# Side-chain substitutions in a nanobody against a DUF2703 protein

## The target and its site

The target was a bacterial DUF2703 domain-containing protein. The modelled site combined a partly hydrophobic helical surface with a neighbouring strand and loop, and included arginine, lysine and tyrosine side chains.

Target sequence: MADSKKIIIEFLHTDLSRCIRCQMSEVSLEASLKHLDQAIQELGLNVTVKKIPIVTKEAAKKRGFTTSPTIKINGRDIEEIIHGSPRHTKSYCGSCSAVCQEDTECRTFFYDGKTYGYIPRKMIVEAIKKLYPQTKKSSD

Starting nanobody (VHH) sequence: QVQLVETGGGLVQPGGSLRLSCTASGFTFSDEAMTWYRQAPGKQRELVAVIEDDGIVTNYTDSVRGRFTISRDNTKNMVYLQMNSLKPEDTAVYYCNVFDGNSWGQGTQVTVSS

This is the structural model for those sequences.
Amino acid sequence: MADSKKIIIEFLHTDLSRCIRCQMSEVSLEASLKHLDQAIQELGLNVTVKKIPIVTKEAAKKRGFTTSPTIKINGRDIEEIIHGSPRHTKSYCGSCSAVCQEDTECRTFFYDGKTYGYIPRKMIVEAIKKLYPQTKKSSD
Amino acid sequence: QVQLVETGGGLVQPGGSLRLSCTASGFTFSDEAMTWYRQAPGKQRELVAVIEDDGIVTNYTDSVRGRFTISRDNTKNMVYLQMNSLKPEDTAVYYCNVFDGNSWGQGTQVTVSS
Repeated sequence: MADSKKIIIEFLHTDLSRCIRCQMSEVSLEASLKHLDQAIQELGLNVTVKKIPIVTKEAAKKRGFTTSPTIKINGRDIEEIIHGSPRHTKSYCGSCSAVCQEDTECRTFFYDGKTYGYIPRKMIVEAIKKLYPQTKKSSD
Repeated sequence: QVQLVETGGGLVQPGGSLRLSCTASGFTFSDEAMTWYRQAPGKQRELVAVIEDDGIVTNYTDSVRGRFTISRDNTKNMVYLQMNSLKPEDTAVYYCNVFDGNSWGQGTQVTVSS
């Protein structure tokens, strides 16, 4: 039986102890789920969060991980859900430069006319609402 | 021109408290995540706390979690750092900034010493 009520969120990241962009993205993910908690419970949605540290070149290659951090929802990149394609734009991040290896770069995210060095809470909320429109509660 | 003015530092004994304030101008404050950093002598500047534009999402470096609280007032363009249970290791110049910002204020000195 297909389980259309499963939400599988994969958060792929480098060393959280050194990467503020990854830390902020993790907090954004937690806050987005708290914001949607009532809708998730009322609709019987089953949320699984997998936080996946990518600490070797081999692990990065196995997962196709090229930029950090990355959120996938049901296997789809958050920028694919929001914008129709993954963008994987890059920038220098002074706080994360020590953990961004040659094979893994610091990712930026475009949302609501602004470029972020982390994954904003509102972007995660919108992505879930696009996949599960019944979670919409209010105007704008 | 982004301008950041930090105040509220001082000399306190271990276990004491201070509240830092930051007044921000030159950008749309309510659209930006704000951060507190600190720099001790001879060390690199390190992140202390982050708060999202609407104040809902916060994060802290491990060494201050549970002792420090970041907050903001978008009507006054201010960000705050409430520092409780201060330790000598918290001695540093504290700076606020936009997230990933390149413009810095003068900072405010916090000294925790008996």

All structures were computed, and all effects on binding were predicted from them, not measured. Residues were numbered sequentially along each chain, without an antibody numbering scheme.

In the starting model, binder L47, V50, V57 and F99 covered a patch that included target I20, M24 and V27, while acidic binder residues met target R21, K114 and R121. Each candidate was made from the running best and compared with it.

## Polar contacts of the CDR loops

The first candidate combined T58W in CDR2 with D100Q in CDR3. Binder T58 had only grazed target V27, whereas D100 had formed a salt bridge with target R21. The candidate ranked lower than the starting design. It could not be placed reliably on the target, and either the lost charge or the bulky tryptophan may have been responsible.

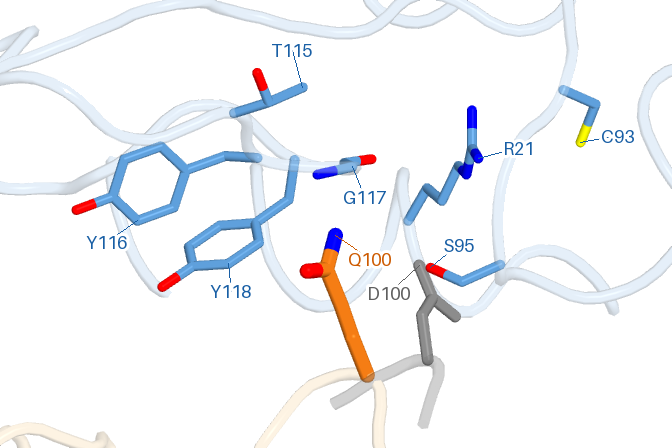
D100Q near target R21, Y116 and Y118, with the old side chain in gray, the new one in orange and target residues in blue. Throughout, dashed lines are the polar contacts of just the one model drawn; the discussion ignores those that don't recur across predictions.

D31V in CDR1 was tested with E52Y in CDR2. Binder D31 had made a backbone hydrogen bond to target K114. Binder E52 had rested against target M24 and Y118 and engaged R121 through both a salt bridge and a hydrogen bond to its backbone. The predicted effect was negative, and no dependable pose emerged. Removing acids beside basic target residues was a plausible cause, although the substitutions were not separated.

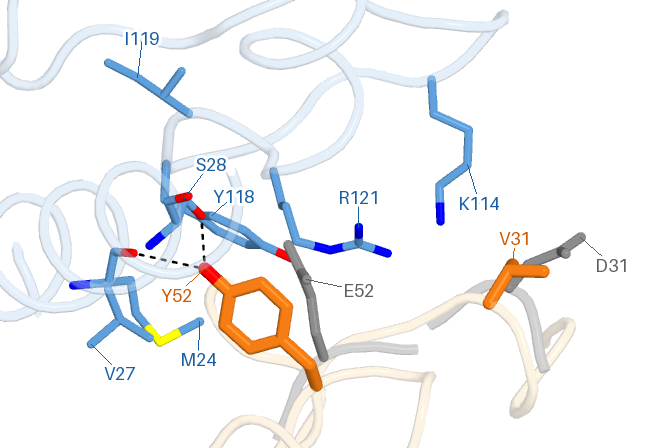
E52Y and D31V with target M24, K114, Y118 and R121.

D100E lengthened the binder acid paired with target R21 by a methylene group. This candidate ranked higher and became the running best. E100 kept the salt bridge, while binder E52 lost its packing against target M24 and Y118, and binder F99 its packing against R21. The longer side chain may have reached the arginine more comfortably, but the contacts alone did not explain the gain.

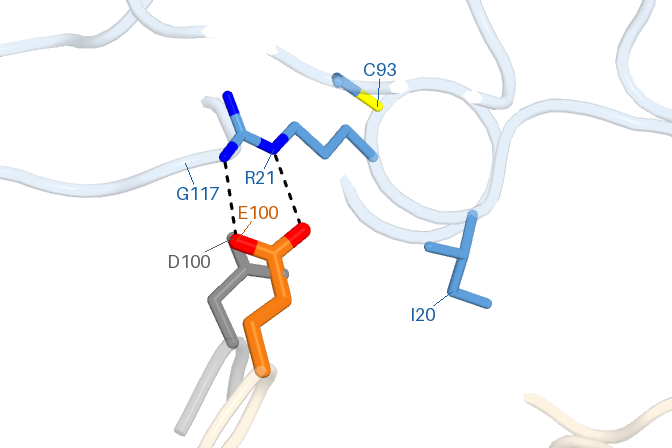
D100E beside target I20 and R21.

## The hydrophobic patch and neighbouring R21

V57Y and N59F placed aromatic rings in CDR2. Binder V57 had nestled among target M24, V27, S28 and R121, and N59 had touched target V27 and hydrogen-bonded to Q23. The pair was inferior by the score. The nanobody shifted, leaving Y57 against target A31 and R121, and F59 against V27 without the hydrogen bond. Binder F99 gained contacts, but L47 parted from target I20 and I56 from target R121. The rings probably did not fit the original arrangement.

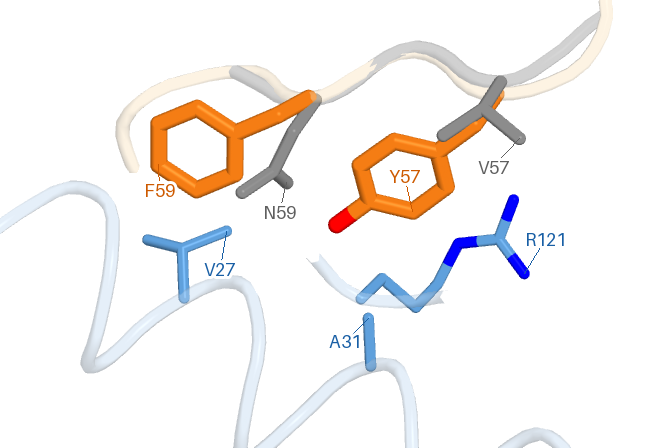
V57Y and N59F near target V27, A31 and R121, with the old binder laid onto the new pose.

A33G removed a CDR1 methyl group that had lightly touched target Y118. It ranked worse. G33 had no persistent target contact, and binder V57 lost contact with target S28. The methyl may have filled a small space, or glycine may have loosened the loop.

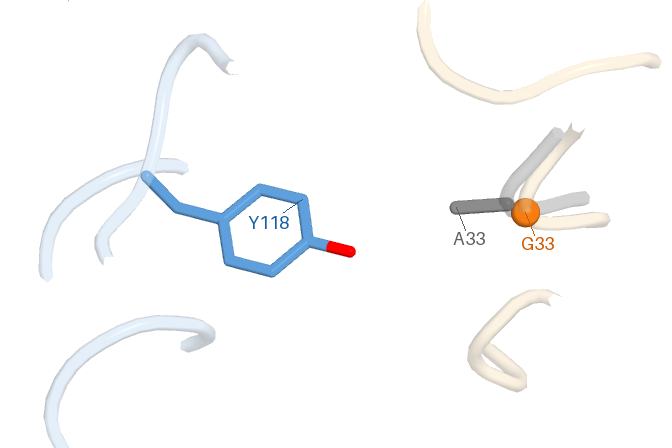
A33G beside target Y118.

E100L exchanged the binder's salt-bridge partner for target R21 for a hydrophobic residue. The predicted effect was negative. The model settled on no reliable pose, consistent with leucine's inability to pair with the arginine's charge.

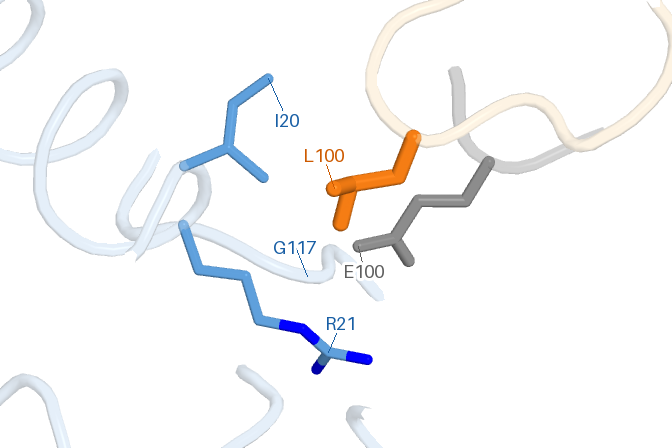
E100L with target I20, R21 and G117.

V57P put proline where the binder's valine had contacted target M24, V27, S28 and R121. The candidate ranked lower. In a shifted pose, P57 retained only R121. Binder framework residues T35 and L47 now met target M24, and Y37 met I20, while binder I56 left R121. These new contacts apparently did not make up for the valine's fit against the helix.

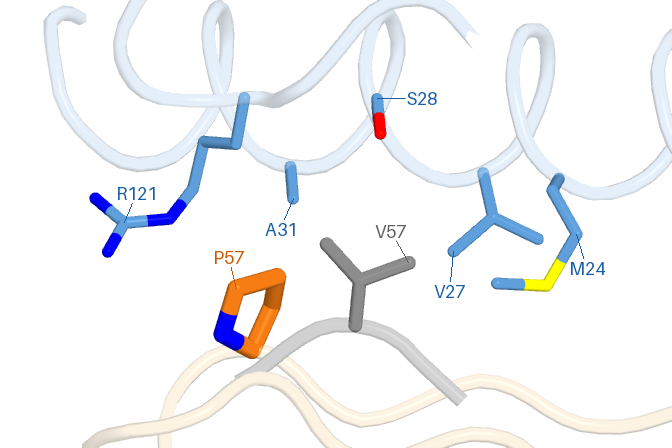
V57P among target M24, V27, S28, A31 and R121.

E100Y offered target R21 an aromatic ring in place of the bridging carboxylate. It ranked far worse, with no trustworthy placement of the nanobody. Tyrosine can stack against arginine, but that seemed a poor replacement for an ion pair here.

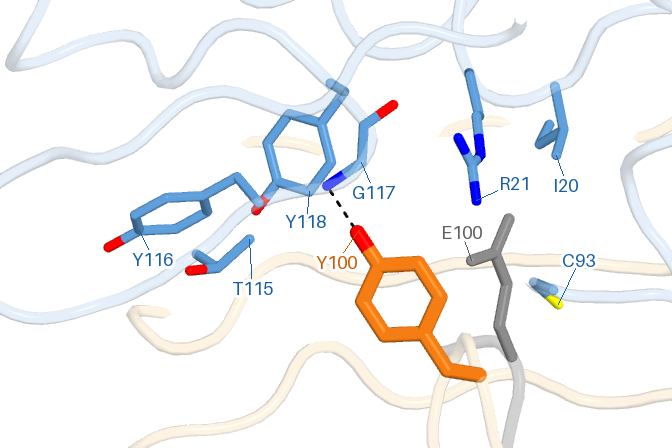
E100Y near target I20, R21, Y116 and Y118.

E100R reversed the charge of the same binder residue opposite target R21. The predicted effect was strongly negative. The pose was uncertain, but repulsion between the arginines could have added to the loss of the salt bridge.

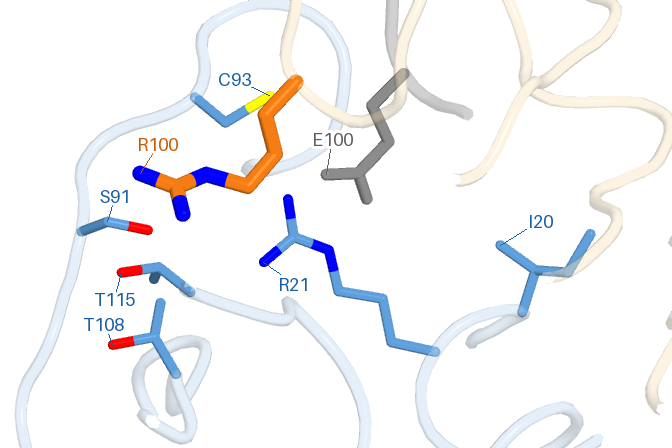
E100R with target I20, R21, S91 and C93.

E32W was combined with E100Q. Binder E32 in CDR1 had only brushed target K114 in the running best, while E100 had paired with target R21. This candidate was greatly inferior by the score and gave no dependable pose. Glutamine preserved the size of glutamate without its charge, which fitted the earlier results at that position, although the tryptophan may also have contributed.

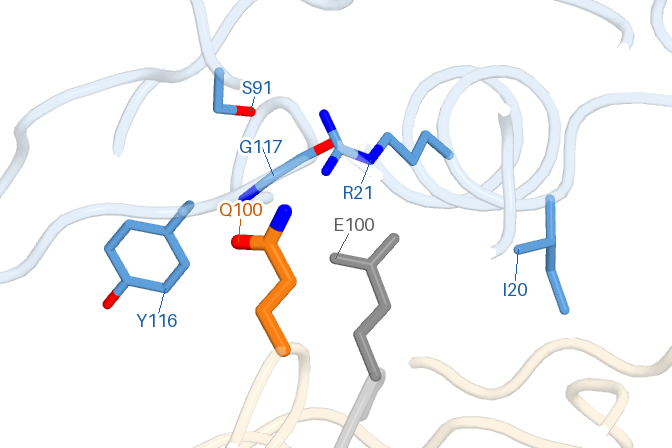
E100Q near target I20, R21 and Y116.

D31E and E100T changed the binder residues that had made the backbone hydrogen bond to target K114 and the salt bridge to R21, respectively. Together they ranked far lower. Their contacts could not be established. Loss of the acid at position 100 was again a likely cause, but its share was not isolated.

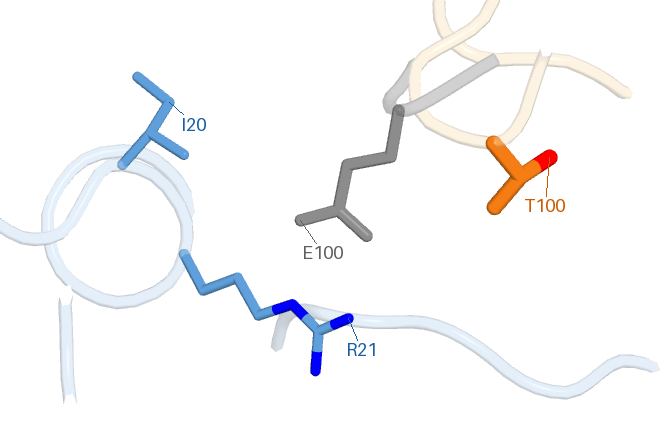
E100T beside target I20 and R21, with the variant laid onto the earlier design's pose.

V57W introduced the largest side chain at the binder position surrounded by target M24, V27, S28 and R121. It ranked much worse, and no reliable complex was obtained. The indole was probably too large for a space that accommodated valine.

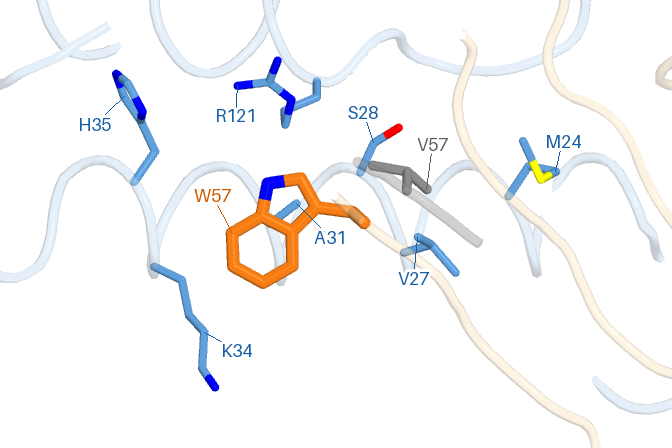
V57W with target M24, V27, S28, A31 and R121.

## Around Y118 and the basic rim

E52D shortened the CDR2 acid that had formed a salt bridge with target R121 and a hydrogen bond to its backbone. The predicted effect was positive, and E52D joined D100E in the running best. D52 gave up those bonds and lay against target Y118. Binder D53 gained a hydrogen bond to target Y116, F99 regained its packing against target R21, and D31 traded its backbone hydrogen bond to target K114 for packing. The shorter side chain may have let its neighbours settle more favourably, outweighing the lost salt bridge.

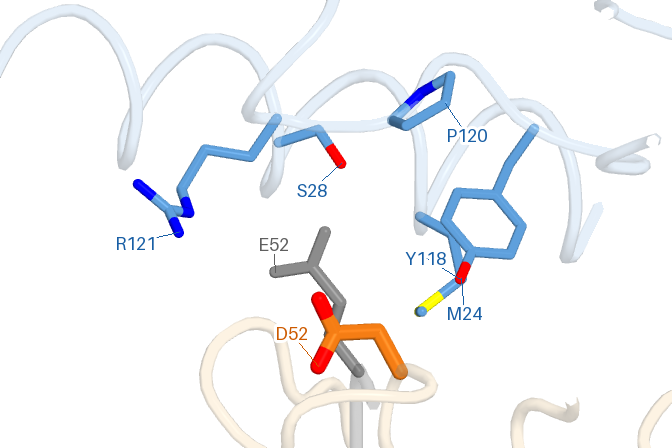
E52D among target M24, Y118 and R121.

E100N substituted a shorter, neutral amide for the binder glutamate that lay along target R21 and paired with its charge. The candidate ranked far lower. N100 made only glancing contact with R21. Binder D53 also lost a salt bridge to target K114, although D31 recovered its backbone hydrogen bond there. The result suggested that polarity without negative charge was insufficient at position 100.

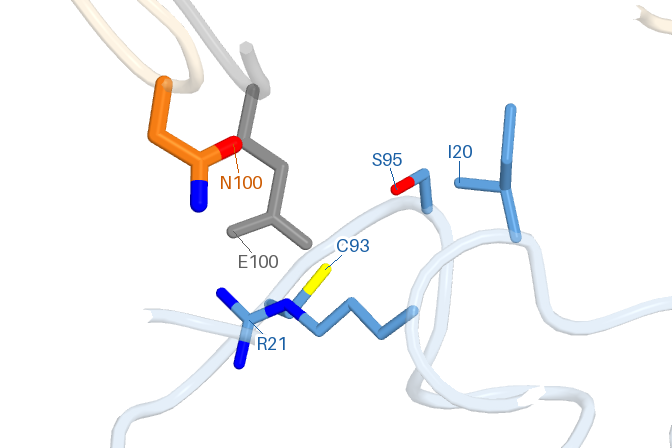
E100N near target I20, R21, C93 and S95.

T28I altered a CDR1 residue that had no lasting contact with the target. The ranking was essentially unchanged, and the substitution was not kept. I28 likewise stayed clear of the target, which probably explained the neutral result.

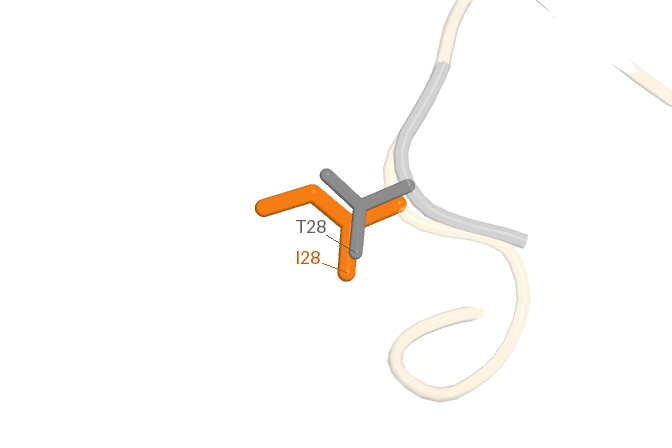
T28I, with no target residue close enough to be drawn.

E32K in CDR1 was paired with D54E in CDR2. Binder E32 by then had no stable target contact, whereas D54 formed salt bridges with target R121 and K122. The candidate was superior by the score, and both substitutions were carried forward. E54 preserved the bridges and added packing against K122, binder D53 gained packing against target Y116, and K32 remained unengaged. The longer acid offered a plausible explanation, but an indirect effect of the charge reversal at position 32 could not be excluded.

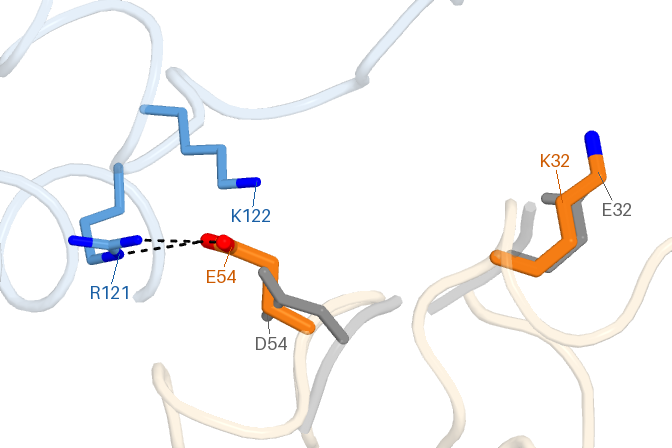
D54E and E32K, shown with target R121 and K122.

## CDR contacts along the helical face

A33F enlarged the small binder side chain that rested on target Y118. It ranked far worse. F33 reached target M24, V27 and S28 as well as Y118, and the nanobody moved. Binder V57 and F99 gained contacts, but D31 and D52 lost their packing against target K114 and Y118, respectively, and D53 lost its salt bridge to K114. The ring seemed to gain its contacts by displacing others. Taken with A33G, this suggested that a methyl group suited the space.

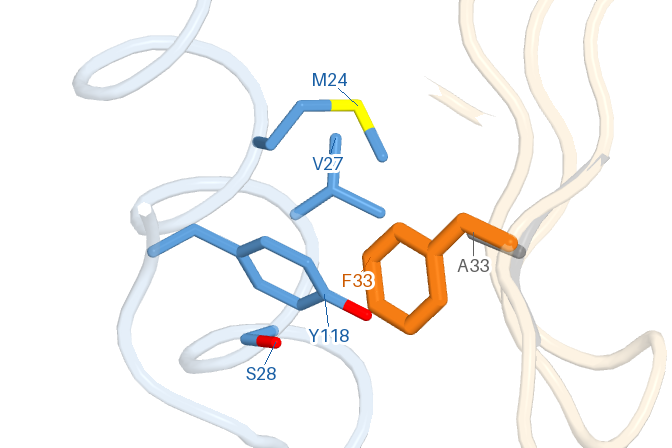
A33F with target M24, V27, S28 and Y118, with the old binder laid onto the new pose.

V57H was tested with E100N. Binder V57 had sat against target M24, V27 and S28, and E100 had bridged to target R21. The predicted effect was strongly negative, and the pose was unresolved. E100N alone had already carried a large penalty, so the contribution of histidine remained unknown.

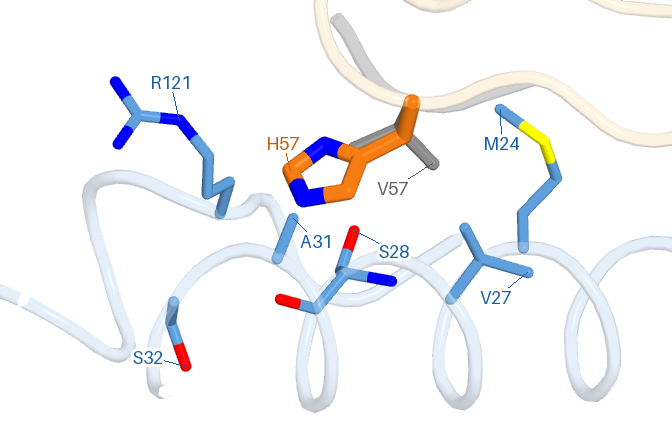
V57H near target M24, V27, S28 and R121, with the variant laid onto the earlier design's pose.

## The whole interface

The overall best design carried E32K, E52D, D54E and D100E. It ranked far higher than the starting nanobody, and its interface was predicted with moderate confidence.

Final sequence: QVQLVETGGGLVQPGGSLRLSCTASGFTFSDKAMTWYRQAPGKQRELVAVIDDEGIVTNYTDSVRGRFTISRDNTKNMVYLQMNSLKPEDTAVYYCNVFEGNSWGQGTQVTVSS

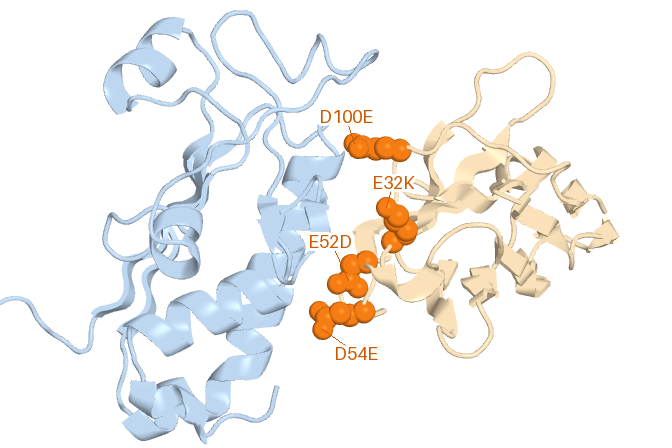
The final complex, with the target in pale blue, the binder in pale orange and the side chains that differ from the start as orange spheres.

The predictions favoured a binder with a closely fitted hydrophobic centre and acids facing the target's basic rim. The clearest preference was for an acid at binder position 100, opposite target R21, with glutamate ahead of aspartate. Aspartate was preferred to glutamate at position 52, beside target Y118. In the best model, binder D31 and D53 paired with target K114 and E54 with target R121 and K122, although none of these positions was tested alone.

At the centre, the predictions favoured alanine at binder position 33 against target Y118, and valine at position 57 against target M24, V27 and S28. Binder L47, V50 and F99 covered target I20, I56 lay against target R121, and N59 hydrogen-bonded to target Q23; support for these came mainly from the modelled contacts. The changes to avoid, by the predictions, were neutral or positive residues at position 100, glycine or a bulky ring at 33, and proline or a large aromatic side chain at 57.